# Minibinder against an archaeal Brix domain protein

The target is a probable Brix domain-containing ribosomal biogenesis protein from Euryarchaeota.

Target sequence: MQRQFQHVSMMLISTSRRPSTRTRSFVKELLGVIPLSFYITRGKKSIEELKDIAVLKGCRRLMIVESKDGNPSALSFMYVDKKDWKWIGVIDINVSLRREMKIHFNESLIDEDIRFFIKGEKDEEFEFIKDMFYCDDYEEDLDSSVIVWDGSFINFSRVDISKELIGPKLKILSWKRSY

Starting design, a 64-residue minibinder: MRRYTRRQAEFRFLYLYSRYQLLREDADRDPEGRAEFERLLRELEDFFARAGPEYRRRFEAWTR

Predicted starting complex, target first:
């Protein structure tokens, strides 16, 4: 059961309490572009309870999607492992959903061997995004989901089908590492 | 009917479970949301038929 994919992220995604419909739609789009991600309803669970679920399910990351005024507003990332867990960063965002741009995204995910890569100019922000999403540097000729970093936006694509961007578009407003 | 390898079934289970969690709160808000949720329920039944009964039991345990 161990040793599936080098650098394939196991990620639990949840939200702040009482997520809006728009926030749930955003999470649904993230599930379609982040390999091996899954969602647990926040409900009345504490962050510690969500962390315990992430550990039990073998995740390397926990992501909390925060909302402000009914919109996704930030991504908070936790490092998770059987012996240790800690907050590692936050990205303040403004989100454009693909459904709002009238781009249809196939909701069926069939790929067992999909890689998760990032490409773009390798600056400090690039390295931070790579670390938060737990992905690797882009490699050609592999079926993959790819973060396309353009200096201002996080976009997603599937390299094996087209050059078109899919999933949500995230404008980075600010970011910081956490203690 | 196409069978899943264990690895395929594990990935699809996570995906379907997540969509169930996201969609069930919104299913009764409008006809489009309900239609999407009903399609998901059919996808789940098809998955259980292809993947085996242990996945249905796990799904039920996870949704309790």
């Amino acid at each position: 059961m161990q040793r599936q994919f080098q650098h394939v992220s196991m990620m639990l995604i949840s939200t702040s309490r009482r997520p809006s419909t728009r926030t749930r739609s955003f999470v649904k789009e993230l599930l379609g572009v982040i390999p091996l991600s899954f969602y647990i309803t926040r409900g009345k669970k504490s962050i510690e309870e969500l962390k315990d679920i992430a550990v039990l399910k073998g995740c390397r990351r926990l992501m909390i999607v925060e909302s402000k005024d009914g919109n996704p507003s930030a991504l908070s990332f936790m490092y998770v492992d059987k012996k240790d867990w800690k907050w590692i960063g936050v990205i303040d965002i403004n989100v454009s959903l693909r459904r709002e741009m009238k781009i249809h995204f196939n909701e069926s995910l069939i790929d067992e061997d999909i890689r998760f890569f990032i490409k773009g100019e390798k600056d400090e922000e690039f390295e931070f995004i790579k670390d938060m999403f737990y992905c690797d540097d882009y490699e050609e000729d592999l079926d993959s989901s790819v973060i396309v970093w353009d200096g201002s936006f996080i976009n997603f694509s599937r390299v094996d089908i087209s050059k078109e961007l899919i999933g949500p578009k995230l404008k980075i407003l600010s970011w910081k590492r956490s203690y | 009917m196409r069978r899943y390898t264990r690895r395929q079934a594990e990935f699809r289970f996570l995906y379907l479970y997540s969509r169930y969690q996201l969609l069930r709160e919104d299913a009764d808000r409008d006809p489009e949301g309900r239609a999407e949720f009903e399609r998901l329920l059919r996808e789940l039944e098809d998955f259980f038929a292809r993947a085996g009964p242990e996945y249905r039991r796990r799904f039920e345990a996870w949704t309790r």

## How the starting design sits

Poses and binding changes alike are computed: each outcome reflects how favorably a structure prediction model rates that variant's interface, and nothing here is measured.

The binder is a small bundle of three helices, and helix 1 does most of the touching. In the middle of that helix, binder Leu14 and Ser18 lie against target strand residues Phe38 and Tyr39, and Ser18 also hydrogen-bonds to the backbone of Tyr39. Further along, binder Leu22 sits among target Arg24, Val27, Lys28 and Tyr39, while binder Glu25 and Asp26 pair with target Arg24. Near the start of the helix, binder Arg7 and Phe11 approach target Glu112, and Arg19 pairs with target Glu107. Helix 2 adds a salt bridge from binder Glu36 to target Lys28, and helix 3 sets binder Trp62 against target Lys57.

Each mutant below carries one or more swaps on the current lead, which at first is this starting design.

## Helix 1 against the strand and the acidic loop: positions 11, 21 and 22

The first mutant carries Q21W and L22E, neighbors on helix 1. Gln21 packs against target Tyr39 and hydrogen-bonds to Thr41; Leu22 fills the spot between Arg24, Val27, Lys28 and Tyr39. Relative to the current lead, the two swaps are predicted to make the interaction with the target neither stronger nor weaker, so the lead stays. The modelled pose is a different one, with Trp21 against target Gln6 and Glu22 against Ile110. A residue-by-residue comparison therefore explains little.

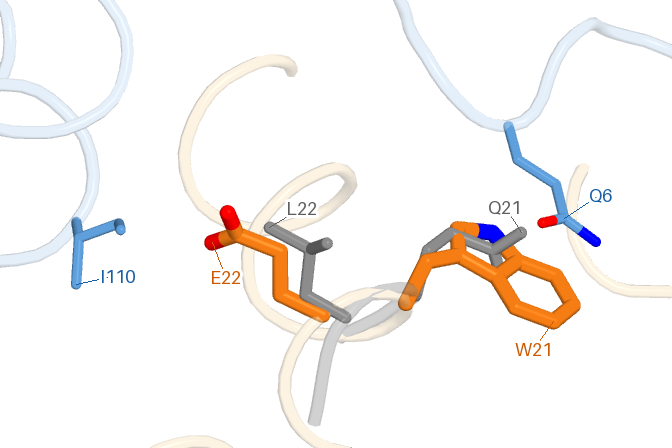
Close-up of Q21W and L22E with target Gln6 and Ile110; the old binder, its side chains gray, is laid onto the new pose, with new side chains orange and target residues blue. In every panel, a dashed line is a polar contact in that particular model; the text counts only contacts that most of the models share.

The next mutant combines F11R on helix 1 with R39A on helix 2. Phe11 packs on target Leu36 and Glu112; Arg39 has no steady target contact. For the binder carrying F11R and R39A, association with the target is predicted to be favored over the current lead, and it becomes the new lead. Arg11 now rests on target Pro35 and Ile110 and hydrogen-bonds to the backbone of Ile110 and Asp113, while binder Tyr15 gains a hydrogen bond to Glu107. A positive side chain plausibly suits this acidic stretch, though the swaps are not tested apart.

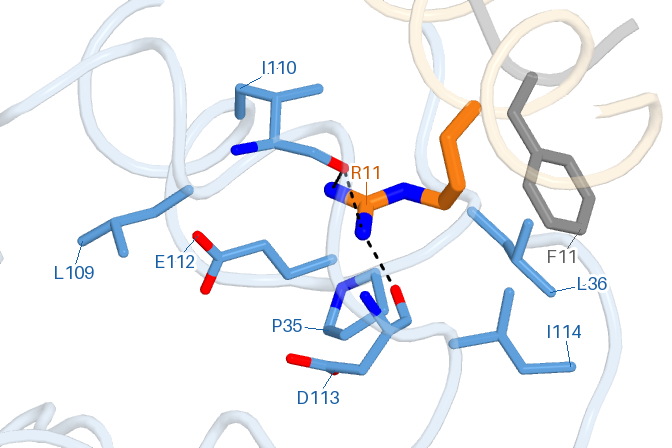
Close-up of F11R with target Pro35, Leu36, Leu109, Ile110, Glu112, Asp113 and Ile114.

Q21K, L22A and E25D come together on helix 1. In the current lead, Gln21 packs on target Tyr39 and hydrogen-bonds to Thr41 through both backbone and side chain, Leu22 keeps its spot by Val27, and Glu25 packs on Thr41. The trio likely makes a much looser binder than the current lead, which stays. The model does not place this mutant reliably, so its new contacts cannot be read. Alanine is much smaller than leucine and may leave too little to bury at position 22.

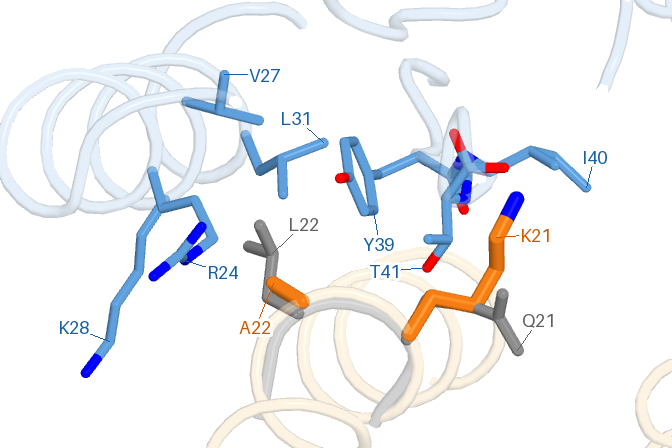
Close-up of Q21K and L22A, the variant laid onto the earlier design's pose, with target Arg24, Val27, Lys28, Leu31, Tyr39, Ile40 and Thr41.

## The middle of helix 1 and its flanks: positions 6 to 26, 49 and 62

This mutant has R6P and L14W on helix 1 and W62E on helix 3. Arg6 has no steady contact, Leu14 packs on target Met10, Leu36 and Phe38, and Trp62 covers Phe38 and Lys57. With these swaps, the binder's predicted hold on the target loosens, and the current lead stays. Trp14 keeps Phe38 and reaches Lys57 but leaves Met10 and Leu36. Glu62 forms a salt bridge with Lys57, while binder Arg12 and Tyr15 both lose hydrogen bonds to Glu107. The new charge pair probably does not repay those losses.

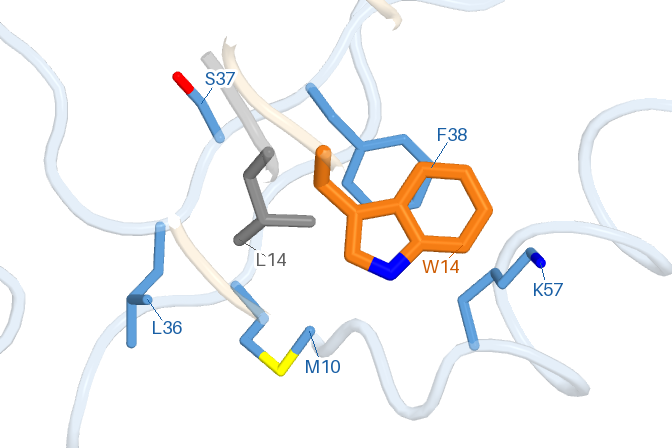
Close-up of L14W with target Met10, Leu36, Ser37, Phe38 and Lys57.

S18Y, Q21E and L22Q all fall on the face of helix 1 that meets the strand. Ser18 packs on target Leu31, Phe38 and Tyr39 and hydrogen-bonds to the Tyr39 backbone; Gln21 holds Tyr39 and Thr41, and Leu22 holds its usual greasy spot. Relative to the current lead, the three swaps are predicted to make the interaction much weaker, and the lead stays. No trustworthy pose emerges, so no new contacts can be described. Tyrosine is far bulkier than serine and may not fit so close to the strand.

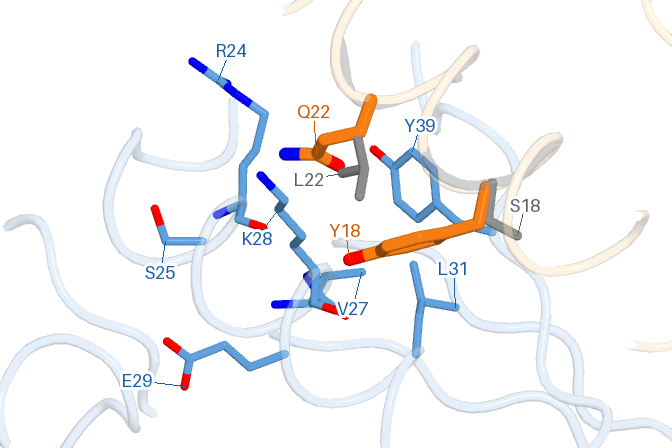
Close-up of S18Y and L22Q, the variant laid onto the earlier design's pose, with target Arg24, Ser25, Val27, Lys28, Glu29, Leu31 and Tyr39.

Next come R11Y, Y17F and D26E, spread along helix 1. Arg11 packs on target Pro35 and Ile110 and hydrogen-bonds to the backbone of Ile110 and Asp113. Tyr17 only grazes the strand, and Asp26 forms a salt bridge with Arg24. For the binder carrying these swaps, association is predicted to be disfavored relative to the current lead, which stays. Tyr11 packs on Leu36, Glu112 and Asp113, and Phe17 on Ile40, but Glu26 makes only slight contact with Arg24. Losing that ionic pair may contribute.

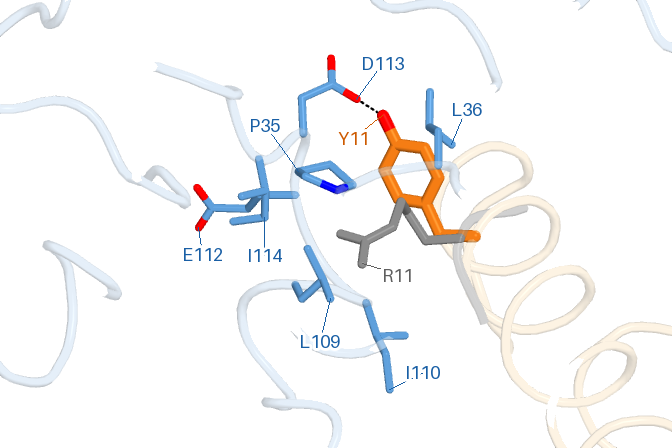
Close-up of R11Y with target Pro35, Leu36, Leu109, Ile110, Glu112, Asp113 and Ile114.

Q8E and L14A on helix 1 join A49E on helix 2. Gln8 packs on target Asp111, Leu14 on Met10, Leu36 and Phe38, and Ala49 on nothing steady. The combination likely makes a much looser binder than the current lead, which stays. Ala14 retains only Phe38, Glu8 and Glu49 have no steady contact, and Arg12 and Tyr15 lose their hydrogen bonds to Glu107. The small alanine probably leaves the Leu14 site underfilled.

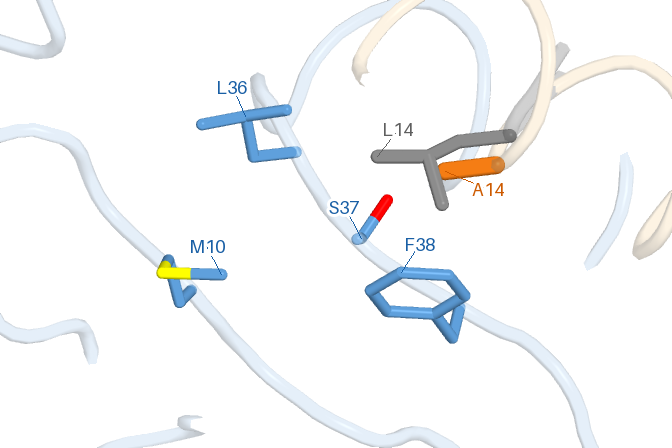
Close-up of L14A with target Met10, Leu36, Ser37 and Phe38.

## Both ends of helix 1 and the loop after it: positions 4 to 30

R7V, L22W and E25Q are the swaps here, all on helix 1. Arg7 makes slight contact with target Asp113 and Ile114, Leu22 sits among Arg24, Val27, Lys28 and Tyr39, and Glu25 packs on Thr41. With them, the predicted hold on the target loosens markedly, and the current lead stays. Val7 packs on Phe5 and Ile114, Trp22 keeps all its partners except Lys28, and Gln25 even adds a hydrogen bond to Thr41. These contacts do not explain so large a drop.

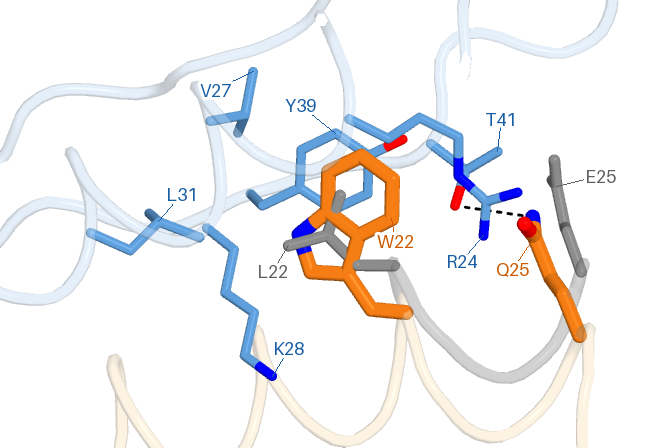
Close-up of L22W and E25Q with target Arg24, Val27, Lys28, Leu31, Tyr39 and Thr41.

R11I on helix 1 pairs with D30S in the loop after it. Arg11 has its packing and backbone hydrogen bonds around Ile110 and Asp113; Asp30 has no steady contact. Relative to the current lead, R11I with D30S is predicted to make the interaction weaker, and the lead stays. The pose shifts: Ile11 packs on target Leu36, Ile110 and Glu112, and binder Arg7 gains a salt bridge with Glu112. Arg12, however, loses its links to Glu107 and Asp111. Fewer polar links to the acidic loop may be the cost.

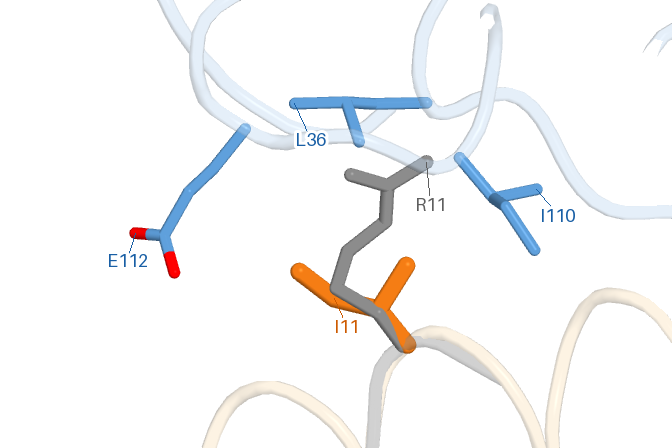
Close-up of R11I, the old binder laid onto the new pose, with target Leu36, Ile110 and Glu112.

R7Q and L14Q put glutamine at two helix 1 positions. Arg7 only brushes target Asp113 and Ile114, while Leu14 packs on Met10, Leu36 and Phe38. For the binder carrying both, predicted association is on par with the current lead, which stays. Gln7 has no steady contact. Gln14 keeps Phe38 and hydrogen-bonds to Ser9, and Arg11 gains a hydrogen bond to the Asp111 backbone. Those polar gains may offset the greasy contacts given up.

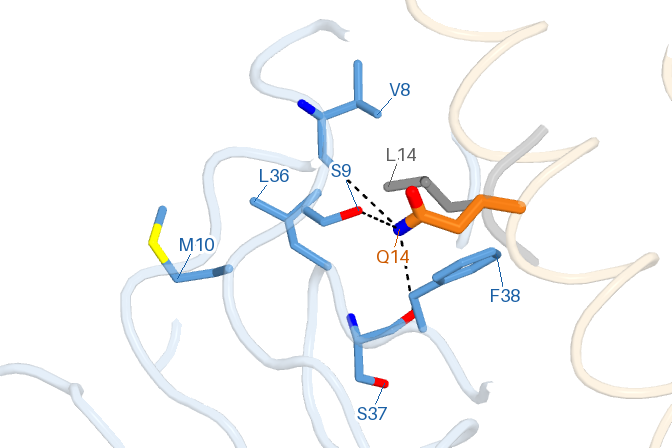
Close-up of L14Q with target Val8, Ser9, Met10, Leu36, Ser37 and Phe38.

L22G on helix 1 comes with R29H in the following loop. Leu22 packs on target Arg24, Val27, Lys28 and Tyr39; Arg29 sits near Arg24, a like charge. The pair likely makes a looser binder than the current lead, which stays. Gly22 now only skims Tyr39, and His29 has no steady contact. Glycine has no side chain to bury here, which probably matters.

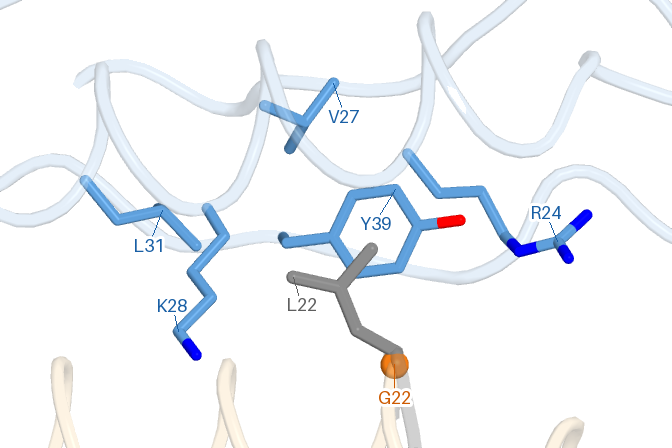
Close-up of L22G with target Arg24, Val27, Lys28, Leu31 and Tyr39.

Y4H, near the binder's start, joins R12Q and S18V on helix 1. Tyr4 makes slight contact with target Asp111. Arg12 forms a salt bridge with Asp111 and hydrogen-bonds to the Glu107 backbone, and Ser18 hydrogen-bonds to the Tyr39 backbone. With these swaps, the predicted hold on the target loosens greatly, and the current lead stays. The pose is too uncertain to yield new contacts. Valine's side chain cannot replace serine's hydrogen bond, a plausible part of the cause.

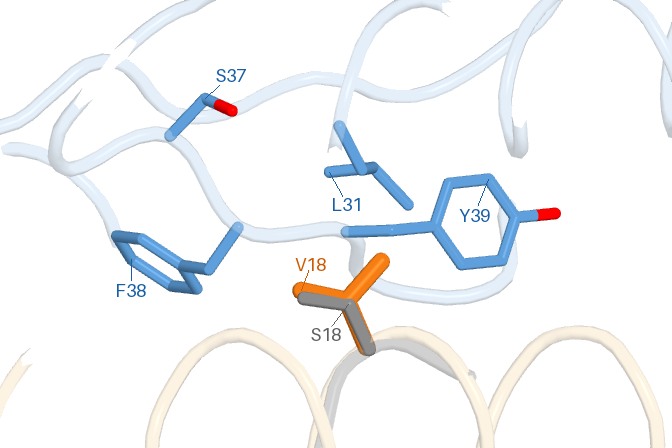
Close-up of S18V, the variant laid onto the earlier design's pose, with target Leu31, Ser37, Phe38 and Tyr39.

## The aromatic patch and helix 2: positions 8 to 43

R11I returns, now with R19F and E25A, all on helix 1. Arg11 holds Ile110 and Asp113 as before. Arg19 forms a salt bridge with target Glu107 but lies near like-charged Lys28, and Glu25 packs on Thr41. Relative to the current lead, the trio is predicted to make the interaction stronger, and it becomes the new lead. In a shifted pose, Phe19 packs on Lys28, Leu31, Ile103 and Phe105, Ile11 on Leu36, and Ala25 on Arg24. The greasy surroundings of Phe19 are a likely asset, though no mutant isolates it.

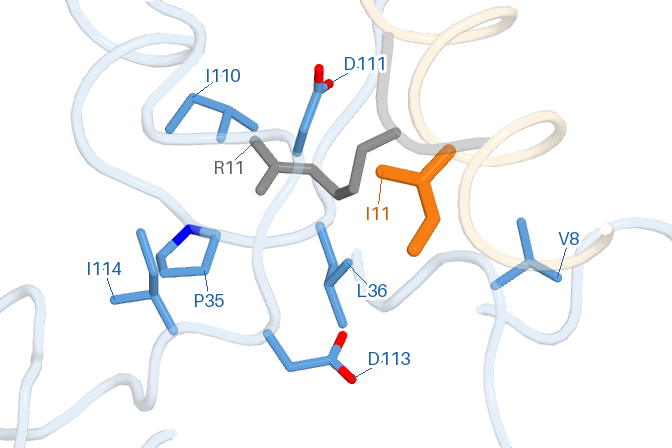
Close-up of R11I with target Val8, Pro35, Leu36, Ile110, Asp111, Asp113 and Ile114.

E10D and L22M on helix 1 come with E32K on helix 2. Glu10 just reaches target Lys57, Leu22 has its usual four neighbors, and Glu32 has no steady contact. For the binder carrying these swaps, association is predicted to be strongly disfavored relative to the current lead, which stays. Met22 keeps Arg24, Val27 and Tyr39 but not Lys28; Asp10 and Lys32 have no steady contact. The pose shifts, and Phe19 loses Ile103. Methionine is greasy too, so the contacts do not fully account for the size of the drop.

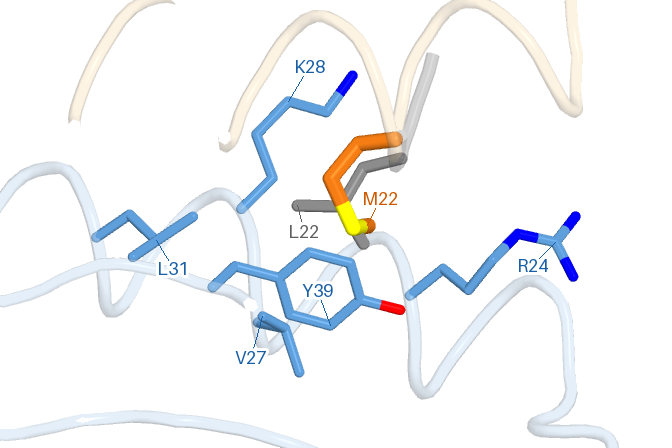
Close-up of L22M with target Arg24, Val27, Lys28, Leu31 and Tyr39.

Y17T and F19P on helix 1 join E43V on helix 2. Tyr17 packs on target Ile40, Phe19 on Lys28, Leu31, Ile103 and Phe105, and Glu43 on Phe105. The three likely make a much looser binder than the current lead, which stays. Thr17 touches nothing steadily, Pro19 barely reaches Phe105, and Val43 keeps Phe105. Proline tends to disrupt a helix and lacks phenylalanine's aromatic ring, so F19P is a plausible culprit.

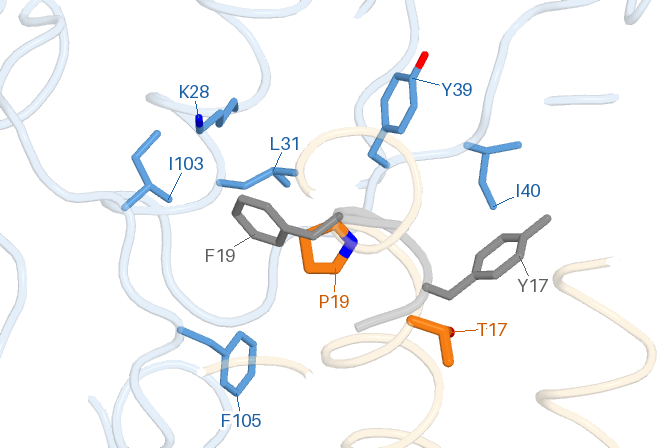
Close-up of Y17T and F19P with target Lys28, Leu31, Tyr39, Ile40, Ile103 and Phe105.

Q8E on helix 1, D30S in the loop and E43P on helix 2 form the next mutant. In the current lead, Gln8 and Asp30 have no steady contact, and Glu43 packs on target Phe105. With these swaps, the predicted hold on the target tightens, and the mutant becomes the new lead. Pro43 still packs on Phe105, Ile11 now also reaches Glu112, and Glu8 and Ser30 remain without steady contacts. An uncharged residue may suit Phe105 better than glutamate, but the contacts say little more.

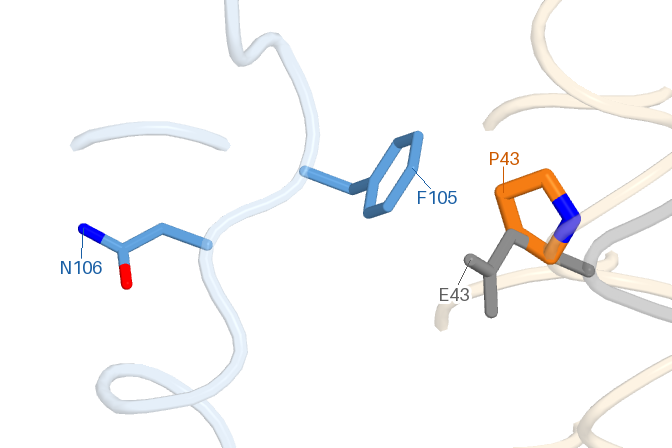
Close-up of E43P with target Phe105 and Asn106.

## The overall best design

That last mutant is the overall best, and its predicted binding is far stronger than the starting design's. It carries Q8E, F11I, R19F, E25A, D30S, R39A and E43P.

Final design: MRRYTRREAEIRFLYLYSFYQLLRADADRSPEGRAEFEALLRPLEDFFARAGPEYRRRFEAWTR

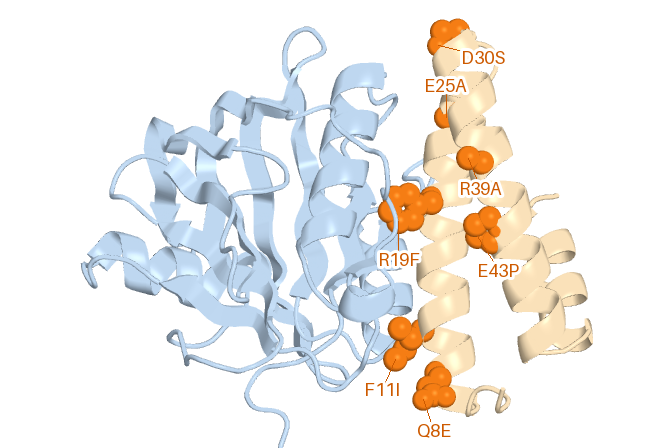
The whole final complex, with the target pale blue, the binder pale orange and the side chains that differ from the start shown as orange spheres.

## What this target wants from a binder

The predictions favor one helix laid along the target's strand, with a greasy side chain at position 22 among Arg24, Val27, Lys28 and Tyr39. Leucine is the best choice seen there: no mutant that replaces it improves, although each carries other swaps too. Position 14 also favors leucine over Phe38; the mutants with tryptophan or alanine fall behind, while the one with glutamine holds level.

Position 18 favors a small serine that can hydrogen-bond to the Tyr39 backbone, since both mutants with larger residues there lose heavily. Gln21 beside it links to Tyr39 and Thr41, and no replacement tried there brings a gain. Position 19 favors an aromatic side chain against Lys28, Leu31 and Phe105, and proline there looks unwise.

Charge helps at the edges. In the final design, binder Arg7 and Arg12 pair with target Glu112 and Glu107, while Asp26 and Glu36 pair with Arg24 and Lys28. Position 11 is less settled: arginine and isoleucine each appear in a mutant that improves, but isoleucine also appears in one that does not, so its value seems to depend on its neighbors. The gains at positions 8, 25, 30, 39 and 43 arrive only in combination, and their separate worth stays open.